# Nanobody substitutions against a KTSC domain-containing protein

The target is a KTSC domain-containing protein from Gracilibacillus.

Target sequence: MMKTTTFNRQLWELNSFDSISYDKEKKLLCIYFFNGITLEFHSISEEIIFQFILETNKEGFIEERLKTTFPFHEVTCPSSVHLNM

Starting nanobody, numbered sequentially along the chain: EVQLVESGGGTVQPGGSLRLSCEVSGTITDDDIMGWDRQAPGKQRELVATILNHGFTFYADSVKGRFAISRDKDKNTVYLEMNNLKPEDTAVYYCDVIYYSPERGKRHTSWGQGTQVTVSS

Predicted structure:
């Protein structure tokens, strides 16, 4: 089951995101950036999540470890969608 | 500064169970991260379990399926249920909390003094 949590921005000095979701059965990590982009990382073991949770520089961990080591997809949040309009 | 007091350690035979408790005093919030580490003689301290808000829990592979971490927010207490204990679980177990320290203006980690767990036949 996918579980979502939010990090304290002040505690972790976060500028670009503060929310993630993780499904340990699917090994799927989603990171929700403030600019509307979501990164979906695959093949993420619970051990990697454990390291990420405790990482002092989480934004650096994303760029230098996650993006370089694991397959991922970028999902862009679309602009307002007009239905029936 | 946050103070932590661990209890519940002791000696058990292999296959036995123990429940560790960690009472936290001082000001902490739901966003603070709590957990358990352990250190066996002659070894480095290793992470055992951590608990975040909204029921997020994570475990070291060596204890997964045997240990369970939980938090009682009303009592400001963290628990570690340890089942099917093995000799390699013998260690001093430390409770920890990661929180924002207004005095330091940054993140700080506090640990307790530790409680001994010994698994022997």
């Amino acid at each position: 089951m996918m579980k979502t949590t939010t990090f304290n921005r002040q505690l972790w000095e976060l500028n670009s995101f503060d929310s993630i979701s993780y499904d340990k059965e699917k090994k799927l990590l989603c990171i929700y950036f403030f600019n509307g982009i979501t990164l979906e990382f695959h093949s993420i073991s619970e051990e990697i999540i454990f390291q990420f949770i405790l990482e002092t520089n989480k934004e650096g961990f994303i760029e230098e470890r996650l993006k370089t080591t694991f397959p991922f997809h970028e999902v862009t949040c679309p602009s307002s969608v007009h239905l029936n309009m | 500064e946050v103070q932590l007091v661990e209890s519940g350690g002791g000696t058990v035979q292999p296959g036995g169970s123990l429940r560790l408790s960690c009472e936290v005093s001082g000001t902490i919030t739901d966003d603070d991260i709590m957990g358990w580490d352990r250190q066996a003689p002659g070894k480095q301290r290793e992470l055992v379990a951590t608990i975040l808000n909204h029921g997020f829990t994570f475990y070291a592979d060596s204890v997964k399926g045997r240990f369970a971490i939980s938090r009682d927010k009303d009592k400001n207490t963290v628990y570690l249920e340890m089942n099917n204990l093995k000799p390699e679980d013998t260690a001093v177990y430390y409770c920890d909390v990661i929180y924002y320290s207004p005095e330091r203006g940054k993140r700080h980690t506090s640990w307790g003094q530790g409680t001994q767990v010994t698994v022997s036949s």

All structures and binding effects described here are computed, not measured.

## Step 1: I33L

What I33L does to predicted binding is strengthen it. The starting nanobody has no reliable placement on the target, whereas Leu33, in CDR1, settles against target Trp12 and Ile53. Leucine branches farther from the backbone than isoleucine, which may suit this hydrophobic surface. The variant becomes the working design.

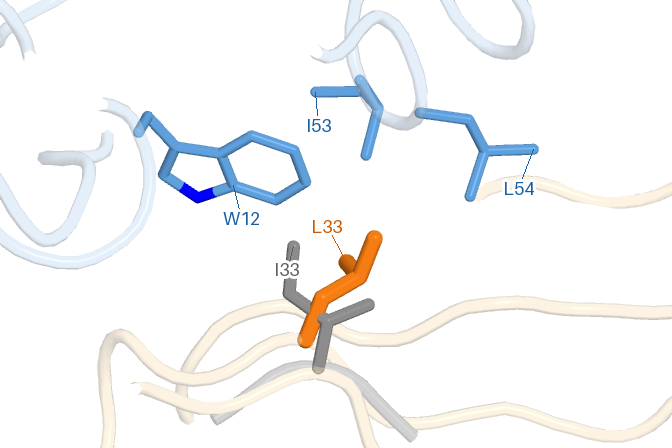
I33L beside target Trp12, Ile53 and Leu54, with the old side chain gray, the new one orange and target residues blue. Throughout, dashed lines are the polar contacts of just the one model drawn; the discussion ignores those that don't recur across predictions.

## Step 2: P102R

Following P102R, predicted binding is reduced. Pro102 in CDR3 has no steady target contact, yet with arginine the binder's placement becomes uncertain. The contacts do not explain this, and proline stays.

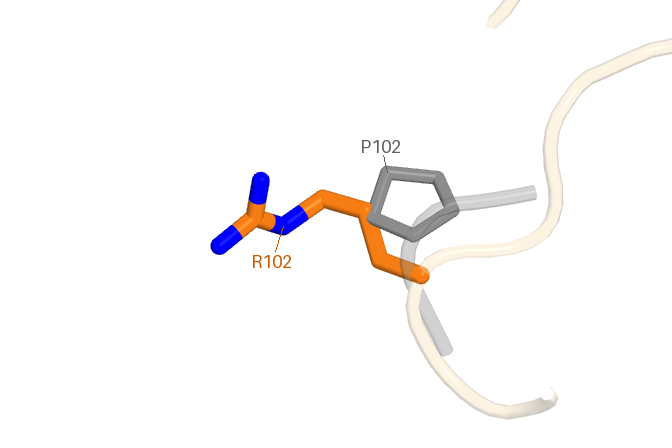
P102R, with no target residue close enough to draw.

## Step 3: G105K

For this binder, G105K is predicted to be roughly binding-neutral. Neither glycine nor lysine at this CDR3 position engages the target consistently, so the added charge has no evident partner. It is not adopted.

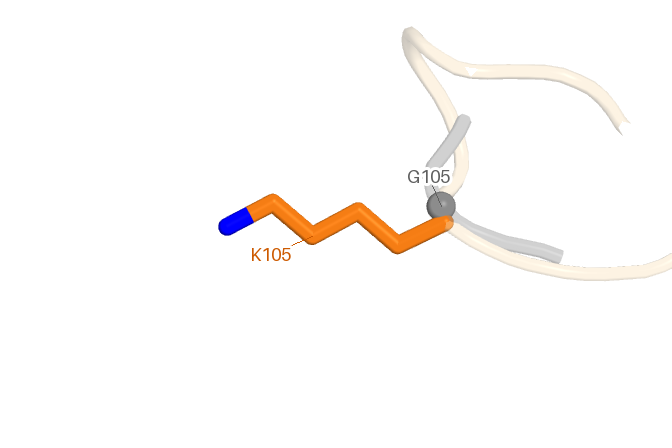
G105K, with no target residue near enough to show.

## Step 4: H54F/R107I

If H54F/R107I were made, binding would be expected to suffer badly. His54 in CDR2 has no lasting contact, but Arg107 in CDR3 lies against target Leu11, Trp12 and Thr56. The variant has no dependable pose, and this step cannot divide the blame. Both substitutions are dropped.

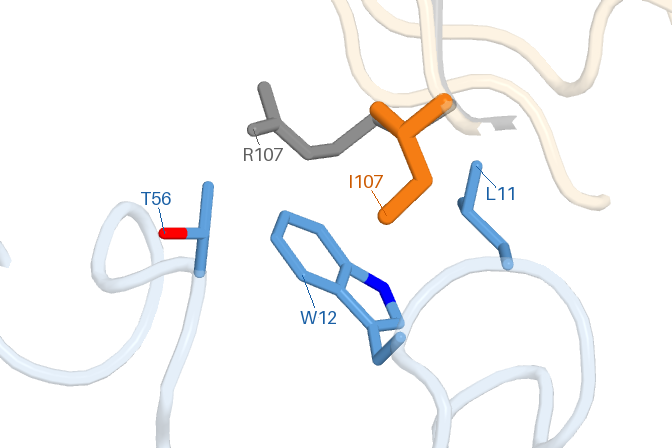
R107I with target Leu11, Trp12 and Thr56.

## Step 5: H54F

The H54F variant looks, in prediction, like a worse binder than the working design. Its placement is uncertain although histidine had no steady contact to lose, so the cause is unclear. The penalty is smaller than with R107I alongside, and His54 stays.

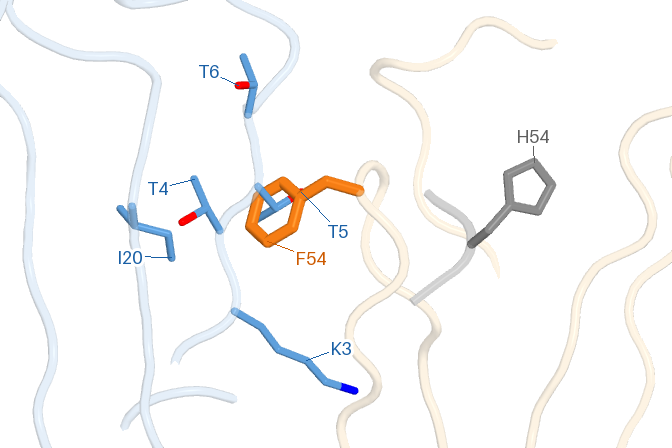
H54F laid onto the earlier design's pose, near target Lys3, Thr4, Thr5, Thr6 and Ile20.

## Step 6: D31K

What D31K does to predicted binding is leave it much as it is. Asp31 in CDR1 rests on target Phe7 and Asn8. Lysine keeps these neighbors and reaches target Thr6, while binder Leu52 picks up target Ile53. Charge seems to matter little here in this pose, and aspartate is retained.

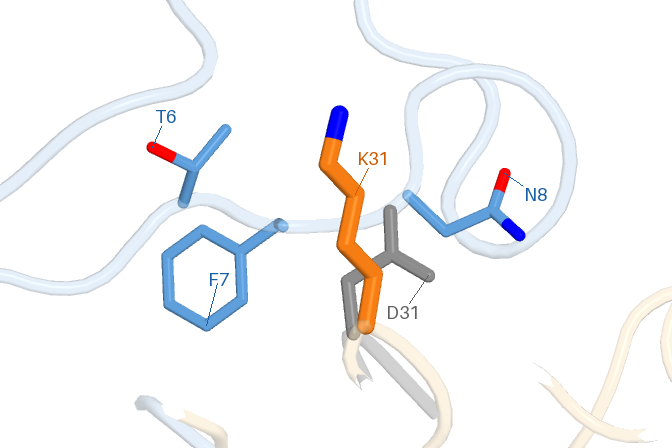
D31K with target Thr6, Phe7 and Asn8.

## Step 7: L52A/R107F

Following L52A/R107F, predicted binding is sharply reduced. Leu52 in CDR2 had covered target Thr5 and Phe7, and Arg107 had met target Leu11, Trp12 and Thr56. Shortening one and giving the other a rigid ring leaves no trustworthy pose. Either could be responsible, and neither is kept.

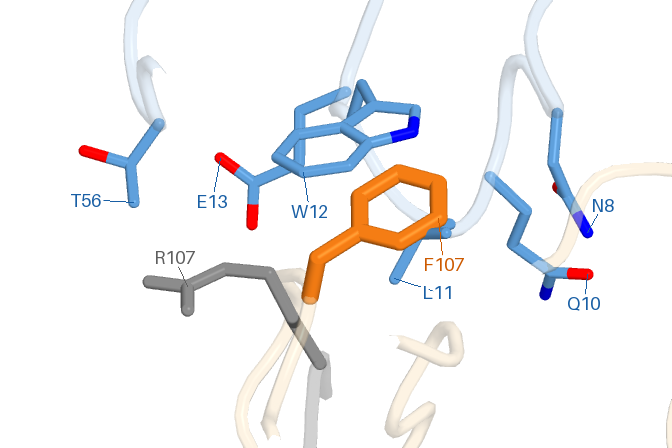
R107F laid onto the earlier design's pose, among target Asn8, Gln10, Leu11, Trp12, Glu13 and Thr56.

## Step 8: R107I

For this binder, R107I is predicted to hinder binding. Without arginine against target Leu11, Trp12 and Thr56, the docking is unsettled. The present pose may depend on arginine's long, flexible side chain, so Arg107 remains.

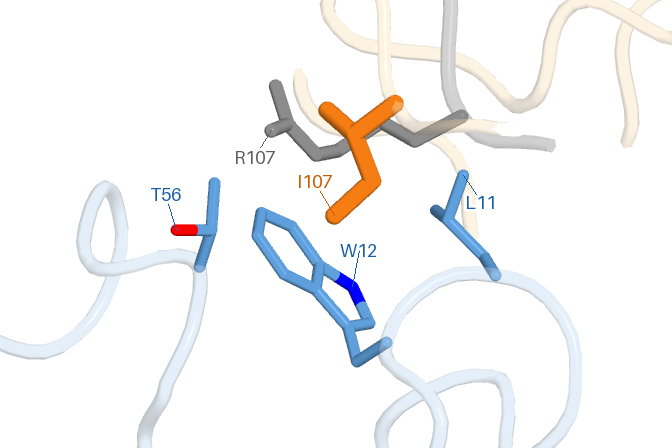
R107I beside target Leu11, Trp12 and Thr56.

## Step 9: T29I/Y99F

If T29I/Y99F were made, binding would probably be severely compromised. Thr29 in CDR1 only grazes target Asn8, and Tyr99 in CDR3 only brushes target Leu11. Each substitution removes a hydroxyl group, but such faint contacts hardly explain why the pose becomes unreliable. The pair is discarded.

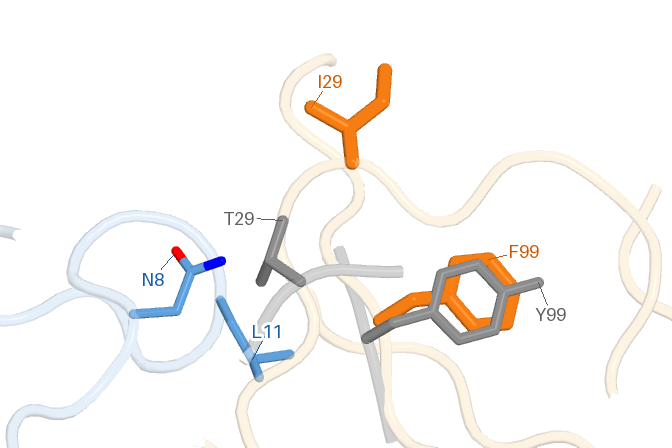
T29I/Y99F laid onto the earlier design's pose, near target Asn8 and Leu11.

## Step 10: R107L

The R107L variant looks, by computation, like a much worse binder than the working design. Leucine also fails to sustain the pose in which Arg107 meets target Leu11, Trp12 and Thr56. Hydrophobicity alone apparently cannot replace arginine's reach or charge in this arrangement, and arginine stays.

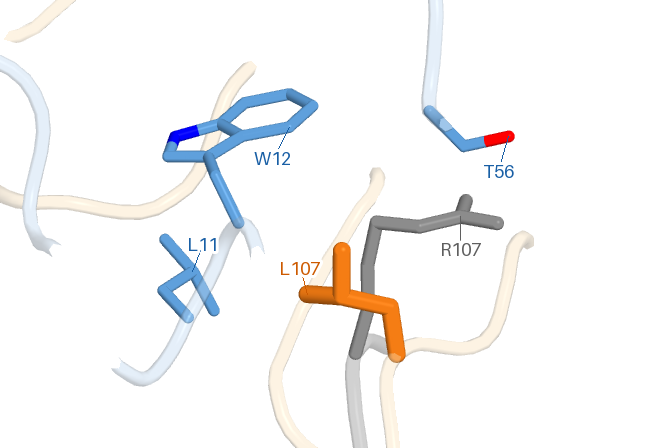
R107L with target Leu11, Trp12 and Thr56.

## Step 11: Y59F/Y100D

What Y59F/Y100D does to modelled binding is weaken it. Tyr59 in CDR2 has no regular target partner, whereas Tyr100 in CDR3 leans on target Gln10 and Leu11. Trading that ring for a small charged group could explain the uncertain placement, though Y100D is not tested alone. Both tyrosines stay.

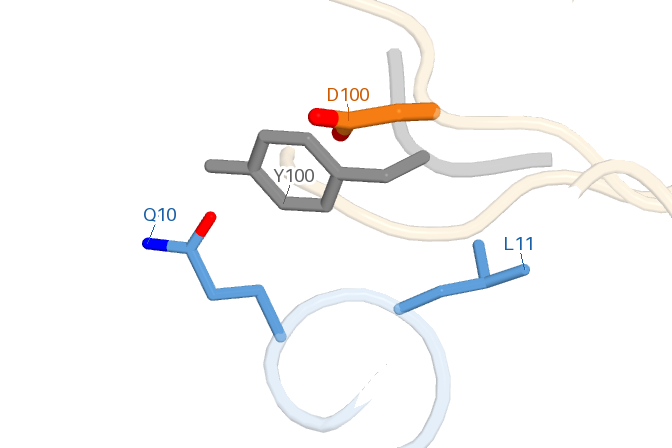
Y100D with target Gln10 and Leu11.

## Step 12: D31E/L52A/Y100F

Following D31E/L52A/Y100F, predicted binding is greatly reduced. Every CDR has a contact altered: Asp31 with target Phe7 and Asn8, Leu52 with target Thr5 and Phe7, and Tyr100 with target Gln10 and Leu11. No reliable pose emerges, the individual effects cannot be separated, and the set is dropped.

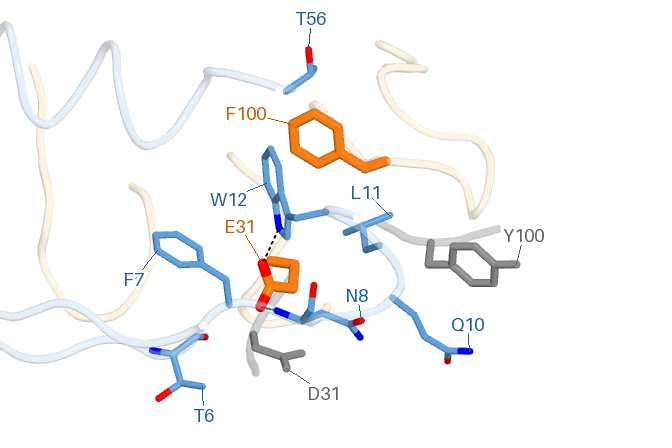
D31E and Y100F among target Thr6, Phe7, Asn8, Gln10, Leu11, Trp12 and Thr56.

## Step 13: P102R/G105K/R107I

For this binder, P102R/G105K/R107I is predicted to help binding, and the pose shifts. Positions 102 and 105, previously without steady partners, now both form salt bridges with target Glu13. Arg102 also hydrogen-bonds to the backbone of target Gln10 and lies along Leu11. Ile107 sits against target Leu54 and Thr56, giving up arginine's contacts with Leu11 and Trp12.

Binder Asp31 gains hydrogen bonds to target Trp12 and the Asn8 backbone, and meets target Leu11. In exchange, binder Leu33 leaves target Trp12, Leu52 leaves target Phe7, and Tyr100 leaves target Gln10.

None of these substitutions helped alone. Together they appear to favor an arrangement in which the positive charges find an acidic partner and isoleucine finds a hydrophobic one. All three enter the working design.

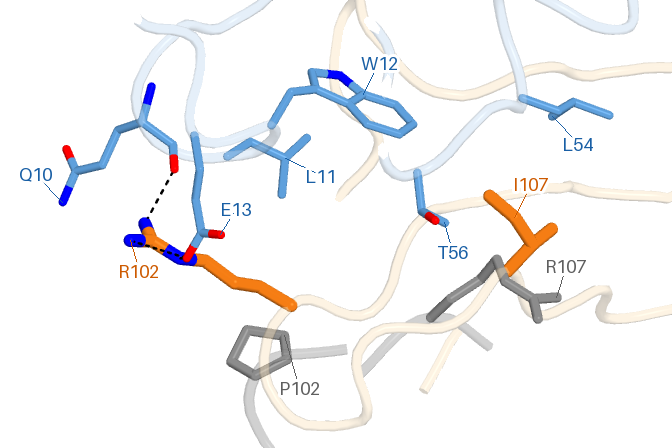
R107I and P102R, with the old binder laid onto the new pose, near target Gln10, Leu11, Trp12, Glu13, Leu54 and Thr56.

## Step 14: I98F

If I98F were made, binding would probably be compromised. Ile98 in CDR3 just reaches target Leu54, and phenylalanine meets it more fully. The backbone of binder Gly55 gains a hydrogen bond to target Lys3 and Ile107 reaches target Trp12, while binder Phe56 loses target Ile20. These changes do not clearly explain the decline, and Ile98 stays.

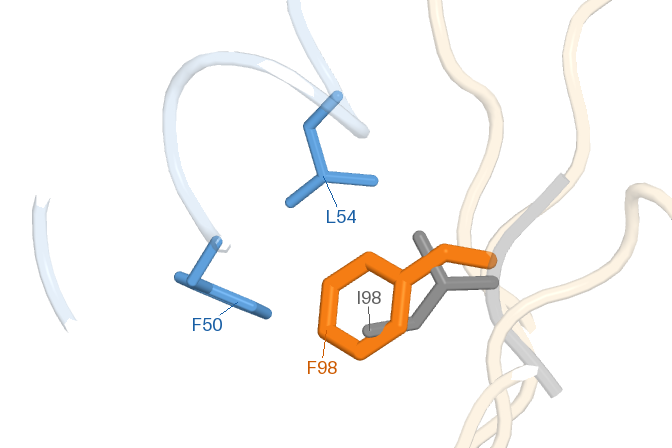
I98F with target Phe50 and Leu54.

## Step 15: F58D

The F58D variant is predicted to be a far worse binder than the working design. Phe58 in CDR2 lies across target Glu46, Glu47 and Phe50, and with aspartate the placement becomes doubtful. The likely reason is that aromatic packing is lost and a negative charge arrives beside the glutamates. Phe58 is retained.

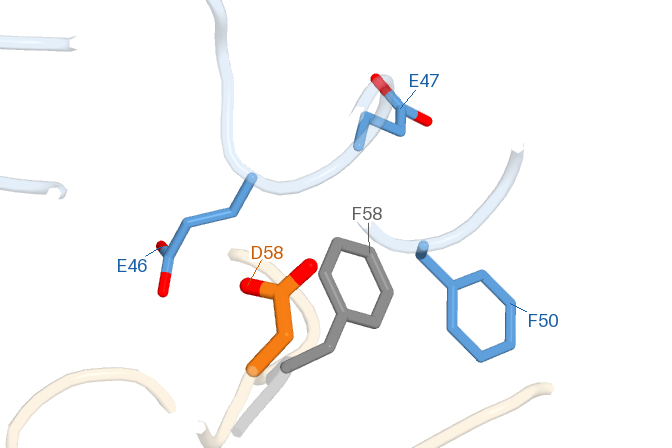
F58D laid onto the earlier design's pose, beside target Glu46, Glu47 and Phe50.

## Step 16: H54F/H108E

What H54F/H108E does to predicted binding is strengthen it. His54 had skimmed target Lys3, but neither Phe54 nor Glu108, in CDR3, holds a steady contact. Binder Ile107 does gain target Trp12, so the benefit may be indirect. H54F was unfavorable alone before the pose shifted, and either the new setting or H108E could make the difference. Both are carried forward.

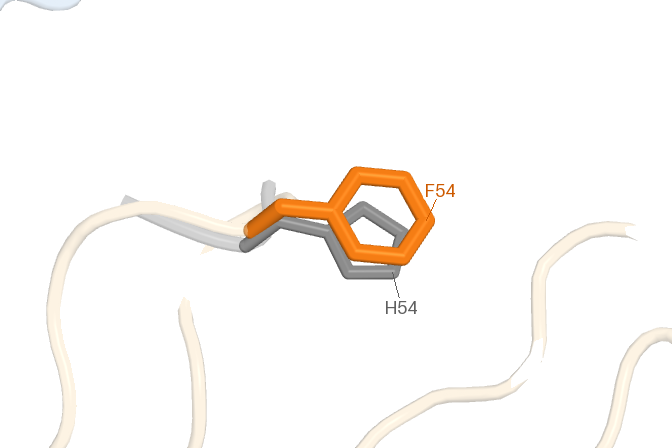
H54F, with no target residue close enough to draw.

## Step 17: L33I/Y100R

Following L33I/Y100R, predicted binding is heavily reduced, and the pose is no longer dependable. Leu33 had nestled against target Phe50, Ile53 and Leu54, and Tyr100 against target Leu11, Trp12 and Thr56. The reversal of step 1 and the swap of a ring for a charge could each disturb these largely hydrophobic contacts. Neither is kept.

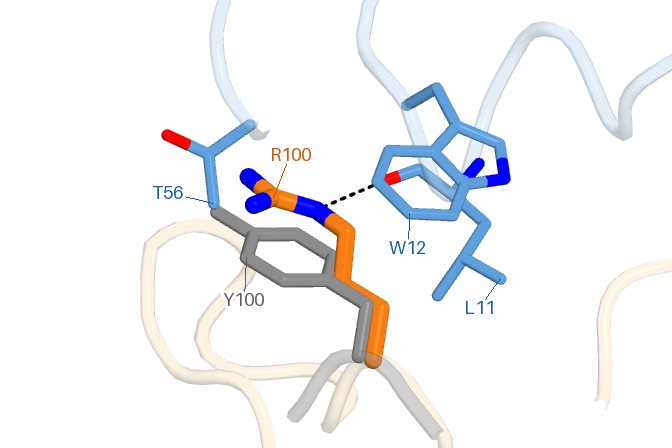
Y100R with target Leu11, Trp12 and Thr56.

## Step 18: Y99R

For this binder, Y99R is expected to hinder binding. Neither side chain engages the target steadily, but binder Phe56 loses its contact with target Ile53. Tyr99 may help hold the binding loops in shape, and it stays.

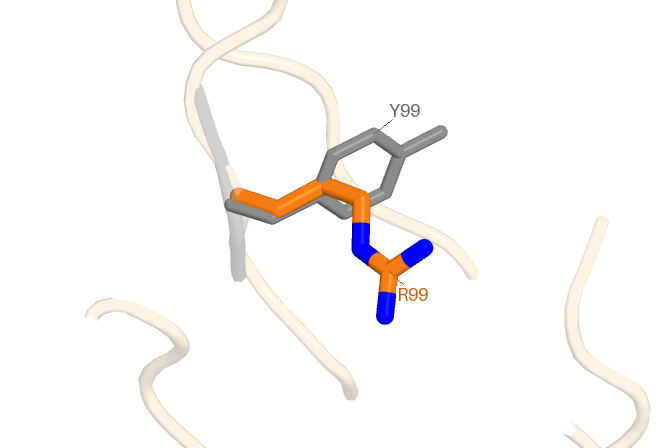
Y99R, with no target residue near enough to show.

## Step 19: L52A

If L52A were made, binding would probably be much improved. Leu52 presses on target Ile53, which alanine scarcely reaches, while binder Ile98 gains firmer contact with target Leu54. Removing bulk may let the surrounding surfaces fit more closely. The earlier variants containing L52A carried other substitutions and preceded the pose shift, so they say little about alanine here. It is adopted.

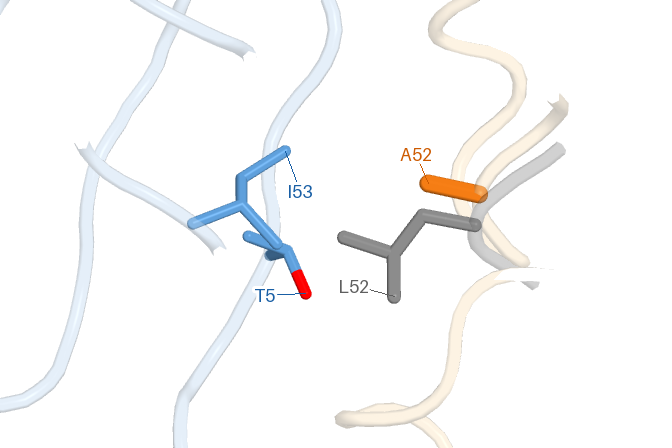
L52A with target Thr5 and Ile53.

## The final design and what the target wants

The best design overall carries I33L/L52A/H54F/P102R/G105K/R107I/H108E. It is predicted to bind far better than the starting nanobody, with a confidently modelled interface.

Final sequence: EVQLVESGGGTVQPGGSLRLSCEVSGTITDDDLMGWDRQAPGKQRELVATIANFGFTFYADSVKGRFAISRDKDKNTVYLEMNNLKPEDTAVYYCDVIYYSRERKKIETSWGQGTQVTVSS

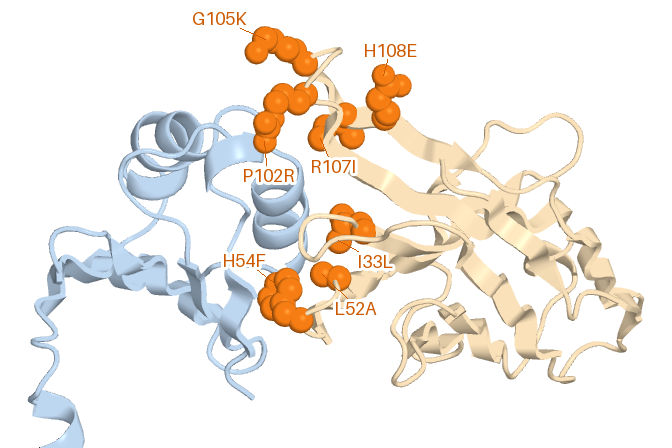
The whole final complex, with the target pale blue, the binder pale orange and side chains that differ from the start as orange spheres.

The predictions favor hydrophobic coverage of the target helix bearing Phe50, Ile53 and Leu54. Binder Leu33 spans these residues, framework Leu47 and CDR2 Thr50 add to the cover of Phe50, and binder Ile98 meets Leu54. Aromatic rings in CDR2 extend the patch: Phe58 against target Glu46, Glu47 and Phe50, and Phe56 against target Tyr22, Glu46, Ile49, Phe50 and Ile53. Binder Phe54 now reaches target Lys3, Thr4, Thr5 and Ile53, while position 52 does better small.

Around target Trp12, the predictions favor packing combined with polar bonds. Binder Tyr100 covers target Leu11, Trp12 and Thr56, and Ile107 covers target Trp12, Leu54 and Thr56. Binder Asp31 hydrogen-bonds to target Trp12 and the Asn8 backbone. Long, positive side chains suit positions 102 and 105, where Arg102 bonds to the target's Gln10 backbone and Lys105 pairs with its Glu13.

The predictions disfavor aspartate at binder position 58, phenylalanine at 98 and arginine at 99. Isoleucine at 33 and replacements for Tyr100 also look unfavorable, although the latter appear only in combinations. Finally, they favor keeping Arg102, Lys105 and Ile107 as a set, since each alone gives a neutral or poorer result.